The target is the probable chemoreceptor glutamine deamidase CheD from Planctomycetota.

Target sequence: MTAGMVRKFLRPGGFYAGRQSVIAETLVGSCVAVCLYNFKERFGAMNHFLRARPHDMGDADIGQYGVLSTQHLVEAVMRLDPELTHYRASVFGGAAVLRTPNADNRIGAANVQAALEILGSARIRVVHQEVGGTRGRRIRFNTETGEIECRFAGDIRGPRGEP

Starting nanobody, numbered sequentially along its chain: QVQLVESGGGLVQAGGSLRLSCAASGSILEILSMGWYRQAPGKQRELVATINYDGTINYADSVKGRFTISRDNAKNTVYLQMNSLKPEDTAVYYCRHLLWVGDIADVYWGQGTQVTVSS

Structure prediction before any mutation:
């Protein structure tokens, strides 16, 4: 008797929350992904956002803003189980992937801070962070088990291990 | 199955107005957020306006004062009234909703409607 696992890929602005077991995946550069796992009831939720706050950036991509998306993520899991102490959060992304001569690589840091502020306000414990740096990340979250794989984009080498 | 269908796009001269509608159909348990996005040629898709389940509204700075989002919850329909249109508003406009379908909250997109603003 095998429960089927749906694979869900989240593009920027993407979102998932539900009691069904899924494999949620995403790729983040300067974007951030937040994973929430309910260890009591064994389900999860995940978002993928680009920017910290609407007024901190131009008006492009407000729907990818992590403040709103992370607030919605917390609201969605509260509808499933309102006891927020049952959740553990993990935060990924916020890399400085843009090649620019200025200090504008702070977009990644702003995205991480936005996620942490929302999670802190909700009093959800953050148990893992893989943030910053200069490389994008691939994230695979098993919402049944709570297991999360995080690998740098381009880290997978062929069978020969060539440079 | 959930479908979002936009309507109301078209060609309009600068300074004109259009009203977009997005009707949601299917087995929707609850709407968490409804919104409008747009994508101009060569640009990333960007948020235009959202209205949350609690009535909180957000607008992109580029459209504040010109665009108004509203909803009719009985019809699961969201509207975008676009006034004082500029050539820079030319884009494909998409509705995007965050919806509960059964016990799953997920994002749904419409197919898009073209808005063209001529000078």
């Amino acid at each position: 008797m095998t429960a089927g696992m749906v694979r869900k890929f989240l593009r920027p602005g993407g979102f998932y929350a539900g009691r069904q077991s899924v494999i949620a995946e995403t790729l983040v550069g300067s974007c951030v992904a937040v994973c929430l796992y309910n260890f009591k009831e064994r389900f999860g939720a995940m978002n993928h956002f680009l920017r910290a706050r609407p007024h901190d950036m131009g008006d492009a991509d407000i729907g990818q803003y992590g403040v709103l998306s992370t607030q919605h993520l917390v609201e969605a899991v509260m509808r499933l189980d309102p006891e927020l102490t049952h959740y553990r959060a993990s935060v990924f992304g916020g890399a400085a992937v843009l090649r620019t001569p200025n200090a504008d690589n702070r977009i990644g840091a702003a995205n991480v801070q936005a996620a942490l502020e929302i999670l802190g306000s909700a009093r959800i414990r953050v148990v893992h962070q893989e943030v910053g740096g200069t490389r994008g990340r691939r994230i695979r979250f098993n919402t049944e088990t709570g297991e999360i794989e995080c690998r740098f984009a381009g880290d997978i080498r062929g069978p020969r291990g060539e440079p | 199955q959930v479908q979002l269908v936009e309507s109301g796009g078209g060609l309009v001269q600068a300074g004109g107005s259009l009203r977009l509608s997005c009707a949601a159909s299917g087995s929707i348990l609850e709407i968490l957020s409804m919104g409008w996005y747009r994508q101009a040629p060569g640009k990333q898709r960007e948020l235009v306006a959202t209205i949350n389940y609690d009535g909180t509204i957000n607008y992109a700075d580029s459209v504040k004062g010109r665009f108004t989002i509203s909803r009719d919850n009985a019809k699961n329909t969201v509207y975008l009234q676009m006034n004082s249109l500029k050539p820079e508003d030319t884009a494909v406009y998409y509705c995007r909703h965050l919806l509960w379908v059964g016990d799953i909250a997920d994002v749904y997109w419409g197919q898009g409607t073209q808005v063209t603003v001529s000078s």

All structures and binding outcomes here are in silico predictions, not measurements.

## Mutant 1: positions 58 and 105

Leucine in place of Asn58, with tyrosine in place of Ala105, is worth a look because it severely impairs predicted binding. In the starting design, Asn58 of CDR2 rests against target Leu68, while Ala105 of CDR3 lies on target Phe15 and forms a backbone hydrogen bond with target Ala17. The mutant has no reliable docked arrangement. Tyrosine may be too large where the backbones meet, though either substitution could be responsible.

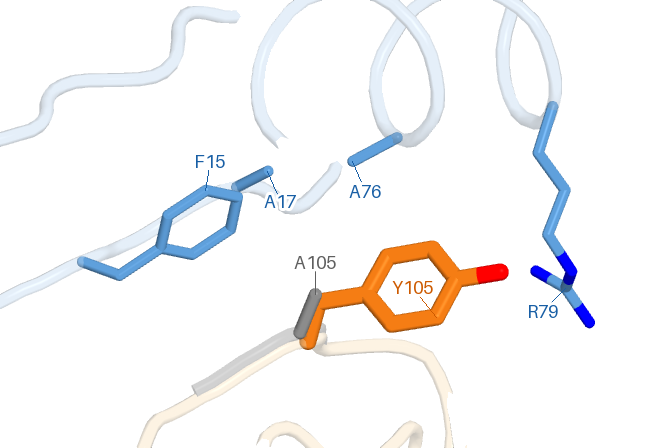
Tyrosine (orange) in place of Ala105 (gray), laid onto the earlier pose, with target Phe15, Ala17, Ala76 and Arg79 (blue). Throughout, dashed lines are the polar contacts of just the one model drawn; the text goes by what most predictions agree on, which may be fewer bonds.

## Mutant 2: positions 50 and 106

As a result of isoleucine in place of Thr50 and glutamate in place of Asp106, predicted affinity increases. Thr50 of CDR2 has no stable contact, whereas isoleucine grazes target Leu68 and His72. In CDR3, the longer glutamate keeps aspartate's salt bridge to target Lys8 and also lies against target Tyr16. Binder Leu32 gains contact with target Glu75. Both substitutions are carried forward as the working design, their separate contributions unresolved.

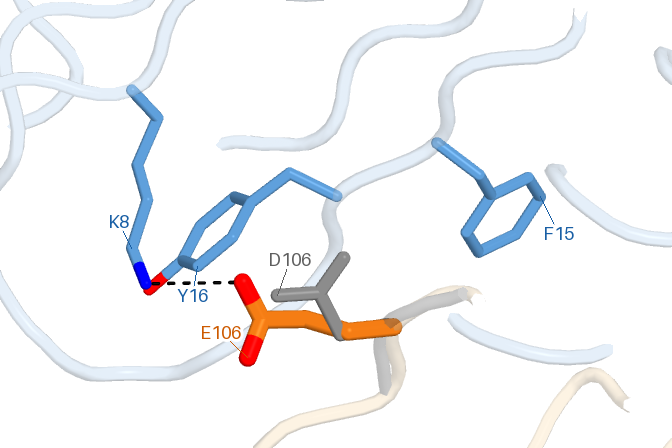
Glutamate in place of Asp106, with target Lys8, Phe15 and Tyr16.

## Mutant 3: position 104

With the working design as the baseline, leucine in place of Ile104 sharply lowers computed affinity. This CDR3 isoleucine touches target Tyr16 and Gln20, but leucine holds only Tyr16. In CDR1, Glu30 also loses its packing against target Arg79, and Leu32 against target His72. Since the two side chains are isomers, the site appears to recognize shape as well as hydrophobicity.

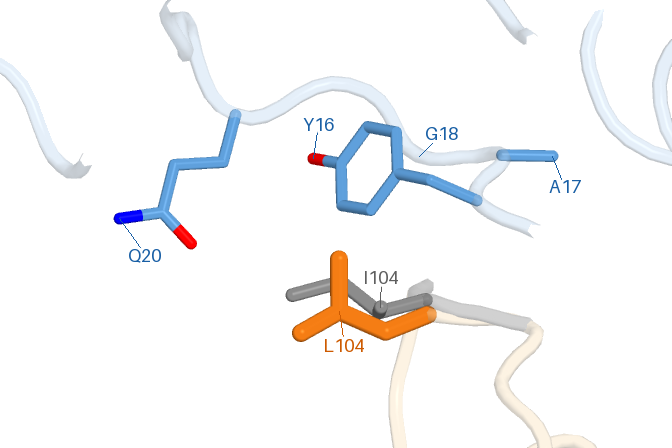
Leucine in place of Ile104, with target Tyr16, Ala17, Gly18 and Gln20.

## Mutant 4: position 32

In silico, the affinity of the mutant with aspartate in place of Leu32 declines relative to the working design. Leucine lies across target His72 and Glu75. Aspartate hydrogen-bonds to His72, but the binder shifts: its Asp103 meets target Arg19 and Leu80, while its Asn52 loses a hydrogen bond to His72 and its Glu30 stops packing against target Arg79. A carboxylate near Glu75 is probably a poor exchange for leucine's nonpolar surface.

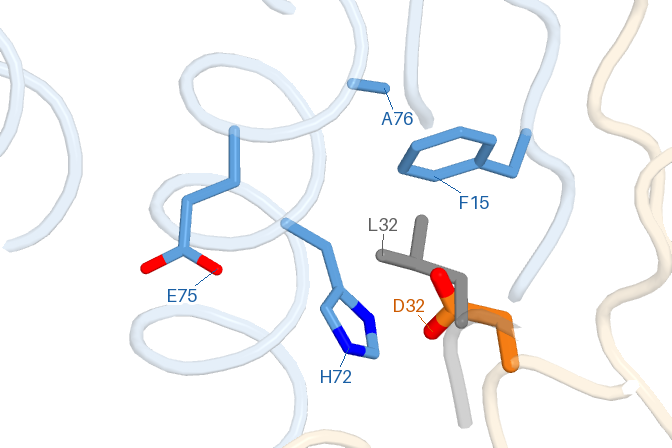
Aspartate in place of Leu32, with target Phe15, His72, Glu75 and Ala76.

## Mutant 5: position 29

Threonine in place of Leu29, modelled against the target, gives a gain in affinity. Either residue at this CDR1 position only brushes target Arg79. Elsewhere, framework Tyr37 gains contact with target Leu50, and binder Glu30 loses packing against Arg79. The local contacts do not explain the gain, although a small polar residue may suit a position with little to bury. Thr29 joins the working design.

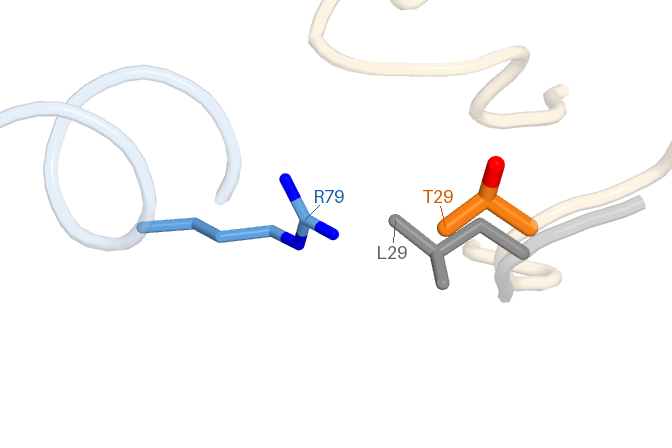
Threonine in place of Leu29, with target Arg79.

## Mutant 6: positions 32 and 107

With valine in place of Leu32 and leucine in place of Val107, predicted engagement of the target wanes markedly. The shorter Val32 scarcely reaches target His72, on which leucine rests. In CDR3, Val107 fits against target Gly14 and Phe15, while leucine keeps only Phe15. The hydrogen bond from binder Asn52 to His72 also disappears. Both substitutions preserve hydrophobic character, so altered fit at one or both sites is the likely cause.

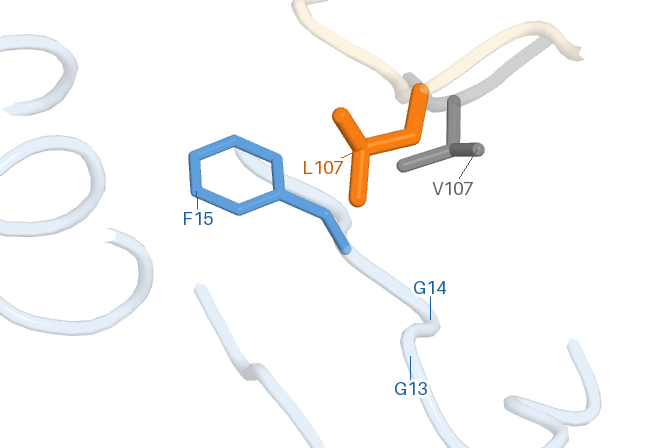
Leucine in place of Val107, with target Gly13, Gly14 and Phe15.

## Mutant 7: position 33

Aspartate in place of Ser33 deserves a look because it impairs modelled binding. The CDR1 serine makes only glancing contact with target His72. Aspartate forms a hydrogen bond there, but binder Leu32 loses His72, Asn58 loses target Leu68, and framework Leu47 loses its backbone hydrogen bond to target Tyr65. Binder Arg45 also approaches the like-charged target Arg11. As at position 32, a new bond to the histidine seems to cost more than it returns.

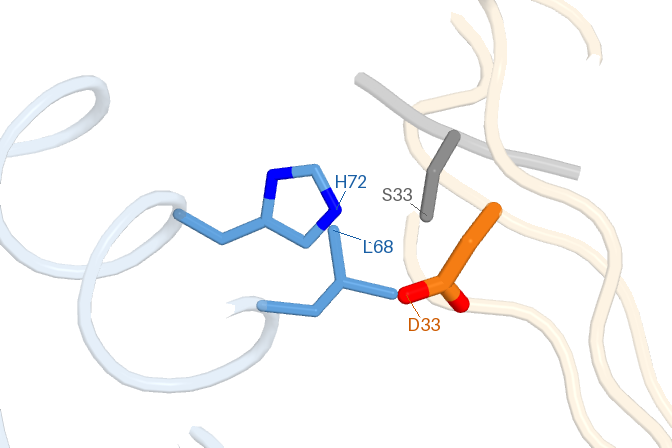
Aspartate in place of Ser33, with target Leu68 and His72.

## Mutant 8: positions 100 and 104

As a result of tyrosine in place of Trp100 and methionine in place of Ile104, expected affinity decreases steeply. The CDR3 tryptophan spans Ala76, Arg79 and Leu80 on a target helix, and the smaller tyrosine ring misses Leu80. Methionine retains isoleucine's contacts with target Tyr16 and Gln20, while binder Leu32 and Asn58 lose their packing. Poorer coverage of the helix is a plausible cause, but methionine's flexibility may contribute too.

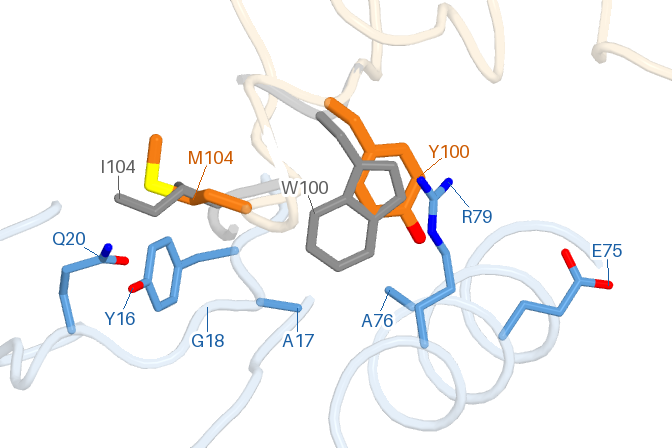
Tyrosine in place of Trp100 and methionine in place of Ile104, with target Tyr16, Gln20, Ala76 and Arg79 among the residues shown.

## Mutant 9: positions 50 and 104

Relative to the working design, threonine in place of both Ile50 and Ile104 greatly lowers predicted affinity. Ile50 now sits against target Leu68, and Ile104 against target Tyr16 and Gln20; the mutant finds no dependable binding mode. The starting design docks with Thr50, so suspicion falls mainly on position 104. Threonine keeps isoleucine's branching there but offers less nonpolar surface.

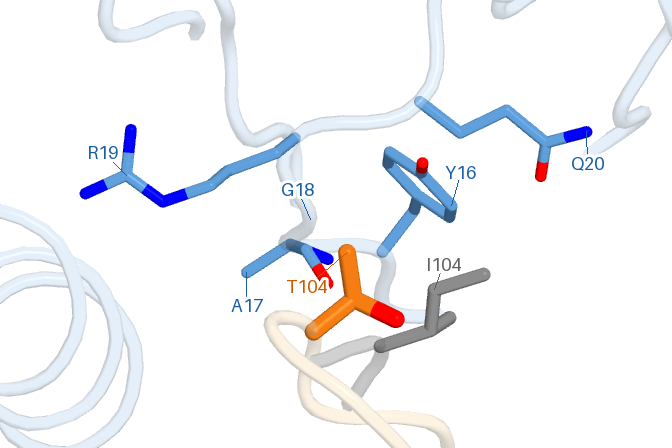
Threonine in place of Ile104, laid onto the earlier pose, with target Tyr16 through Gln20.

## Mutant 10: positions 32 and 100

In silico, the affinity of the mutant with serine in place of Leu32 and methionine in place of Trp100 falls far below that of the working design. No convincing complex emerges. Leucine's contact with target His72 and tryptophan's with target Ala76, Arg79 and Leu80 lie along the same helix. Shrinking both side chains probably leaves too little grip on it.

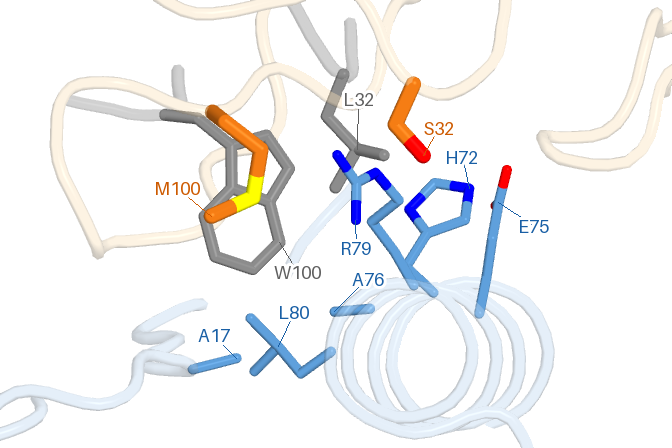
Methionine in place of Trp100 and serine in place of Leu32, with target Ala17, His72, Glu75, Ala76, Arg79 and Leu80.

## Mutant 11: position 52

Tyrosine in place of Asn52, assessed against the target, brings a large loss in computed affinity. The CDR2 asparagine hydrogen-bonds to target His72, whereas tyrosine presses against Leu68 and His72, and the binder moves. Framework Tyr37 trades target Leu50 for a hydrogen bond to target Tyr65, while binder Leu47 loses its bond to Tyr65 and Leu32 leaves His72. The ring apparently cannot replace a compact polar contact without disturbing its surroundings.

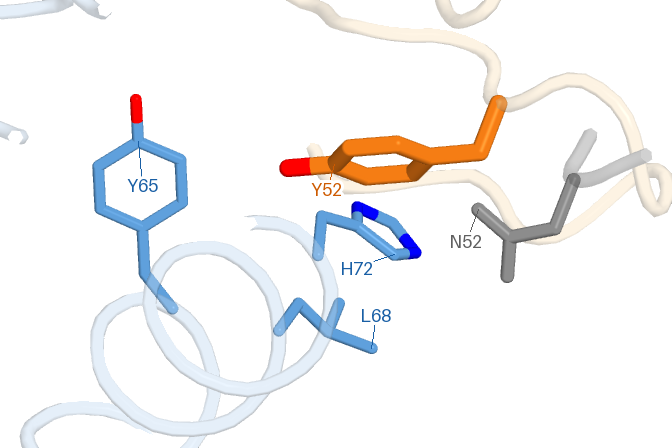
Tyrosine in place of Asn52, with target Tyr65, Leu68 and His72.

## Mutant 12: position 98

With isoleucine in place of Leu98, predicted engagement of the target intensifies. Both CDR3 side chains nestle against target Phe15 and His72, so the visible difference lies with their neighbours. Binder Leu32 now reaches Phe15, and Ser33 settles against His72. Branching closer to the backbone may let CDR1 close more snugly on this patch. Ile98 enters the working design.

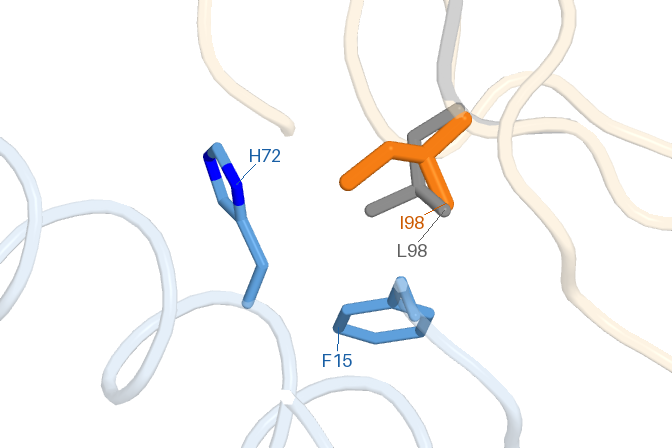
Isoleucine in place of Leu98, with target Phe15 and His72.

## Mutant 13: position 53

Glycine in place of Tyr53 merits a look because it leaves predicted binding essentially unmoved. The CDR2 tyrosine leans on target Glu75, which glycine hardly contacts. That a whole aromatic ring can be removed suggests that this contact contributes little. The working design keeps Tyr53.

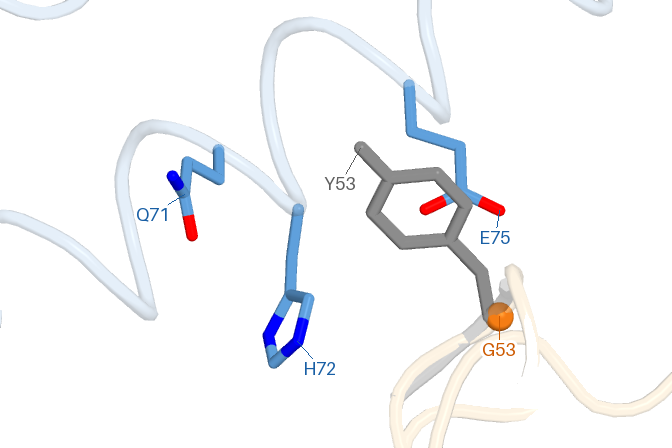
Glycine in place of Tyr53, with target Gln71, His72 and Glu75.

## Mutant 14: positions 52 and 106

As a result of threonine in place of Asn52 and aspartate in place of Glu106, modelled affinity decreases. Threonine skims target His72 and Glu75 without making asparagine's hydrogen bond. Aspartate preserves the salt bridge to target Lys8 but gives up target Tyr16, and binder Leu32 loses Glu75. This is consistent with both positions needing sufficient reach, though the pair does not separate their effects.

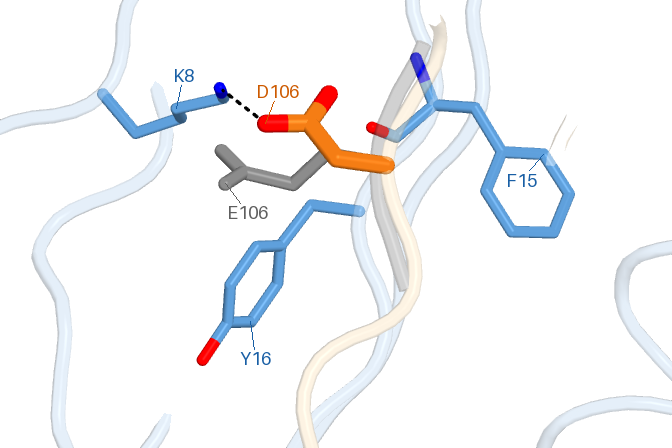
Aspartate in place of Glu106, with target Lys8, Phe15 and Tyr16.

## Mutant 15: positions 30 and 107

Against the baseline of the working design, arginine in place of Glu30 and isoleucine in place of Val107 lower expected affinity substantially. Glu30 forms a salt bridge with target Arg79, whereas arginine sets a positive charge against it. Binder Asp103 loses its own salt bridge to Arg79, and framework contacts with target Leu50 and Arg53 lapse. Isoleucine keeps valine's contacts with target Gly14 and Phe15, making charge reversal the likelier cause.

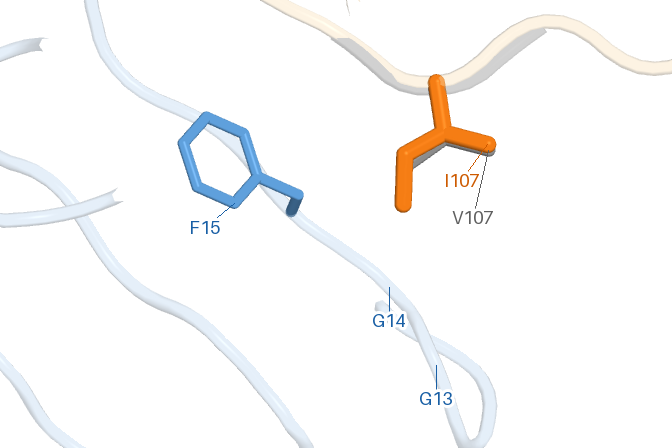
Isoleucine in place of Val107, with target Gly13, Gly14 and Phe15.

## Mutant 16: positions 29 and 98

In silico, the affinity of the mutant with aspartate in place of Thr29 and leucine in place of Ile98 declines sharply. Aspartate loses threonine's faint contact with target Arg79, despite its complementary charge. Leu98 still touches target Phe15 and His72, but the contacts that binder Leu32 and Ser33 gained with Ile98 vanish, and binder Tyr53 leaves target Glu75. The reversal agrees with mutant 12, although Asp29 may add to the loss.

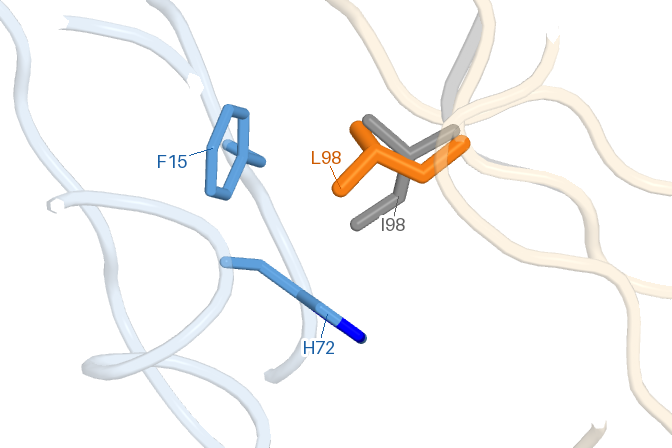
Leucine in place of Ile98, with target Phe15 and His72.

## Mutant 17: positions 33 and 103

Arginine in place of Ser33 with glutamate in place of Asp103, modelled against the target, gives a large loss in affinity. Arginine still contacts target His72, but binder Leu32 no longer does, and framework Tyr37 loses target Leu50. In CDR3, the longer acid switches its salt bridge from target Arg79 to Arg19. Crowding at the histidine, the change of partner, or both may be responsible.

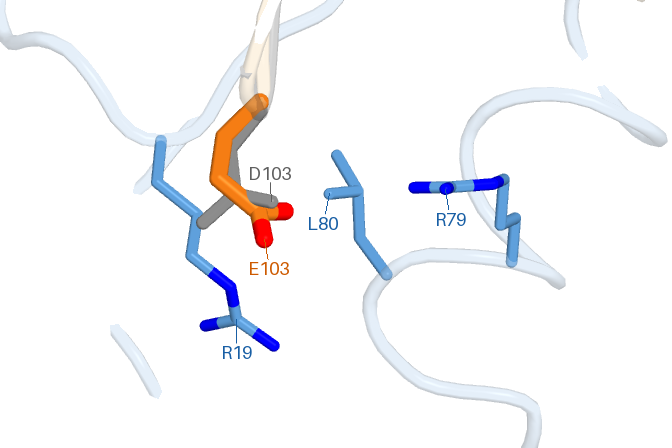
Glutamate in place of Asp103, with target Arg19, Arg79 and Leu80.

## Mutant 18: position 53

With serine in place of Tyr53, predicted engagement of the target persists about unchanged. A hydrogen bond to target Glu75 replaces the ring's packing against it. Together with the glycine mutant, this suggests a tolerant position where neither kind of contact matters much. Tyr53 stays.

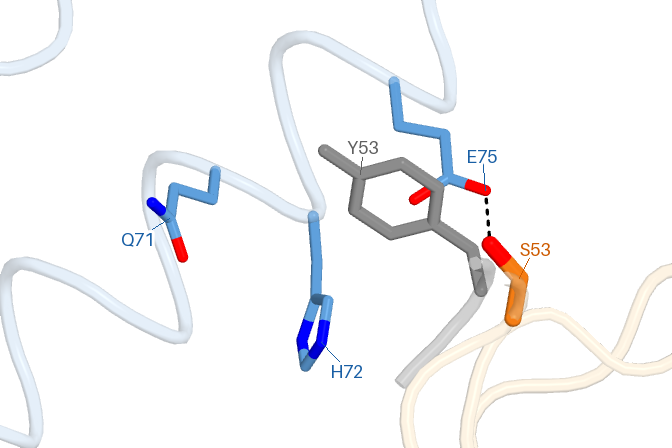
Serine in place of Tyr53, with target Gln71, His72 and Glu75.

## What the target asks of a binder

The best design overall is mutant 12, which carries Thr29, Ile50, Ile98 and Glu106. It has a confidently modelled interface and is predicted to bind far better than the starting nanobody.

Final sequence: QVQLVESGGGLVQAGGSLRLSCAASGSITEILSMGWYRQAPGKQRELVAIINYDGTINYADSVKGRFTISRDNAKNTVYLQMNSLKPEDTAVYYCRHILWVGDIAEVYWGQGTQVTVSS

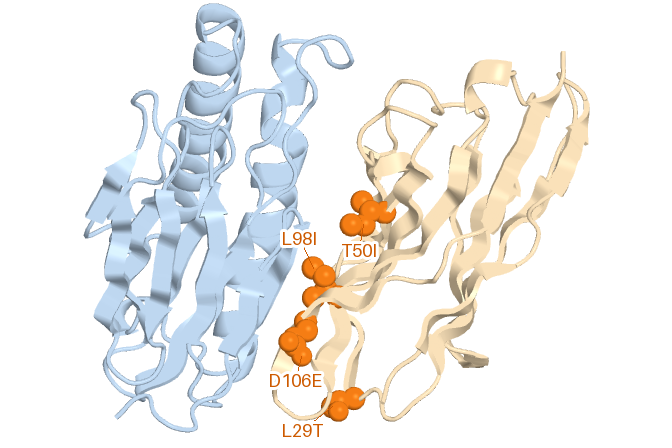
The final complex, with the target pale blue, the binder pale orange and the side chains that differ from the start as orange spheres.

The predictions favor closely fitted nonpolar side chains at the centre: binder Leu32 and Ile98 on target Phe15 and His72, Trp100 across target Ala76, Arg79 and Leu80, Ile104 on target Tyr16 and Gln20, and Val107 on target Gly14 and Phe15. They also favor keeping binder Ala105 small where its backbone pairs with target Ala17. The evidence for Trp100, Ala105 and Val107 comes only from paired substitutions.

Around this core, the favored design places the acids Glu30 and Asp103 at target Arg79, and Glu106 at target Lys8 and Tyr16. Beside target His72, it keeps a small Ser33 and a hydrogen-bonding Asn52. Threonine is preferred to leucine at binder position 29, while position 53 tolerates large and small residues alike.

The predictions argue against aspartate or added bulk around target His72, positive charge facing target Arg79, and trimming the nonpolar core. Even an exchange of isomers matters here, with isoleucine favored over leucine at both binder positions 98 and 104.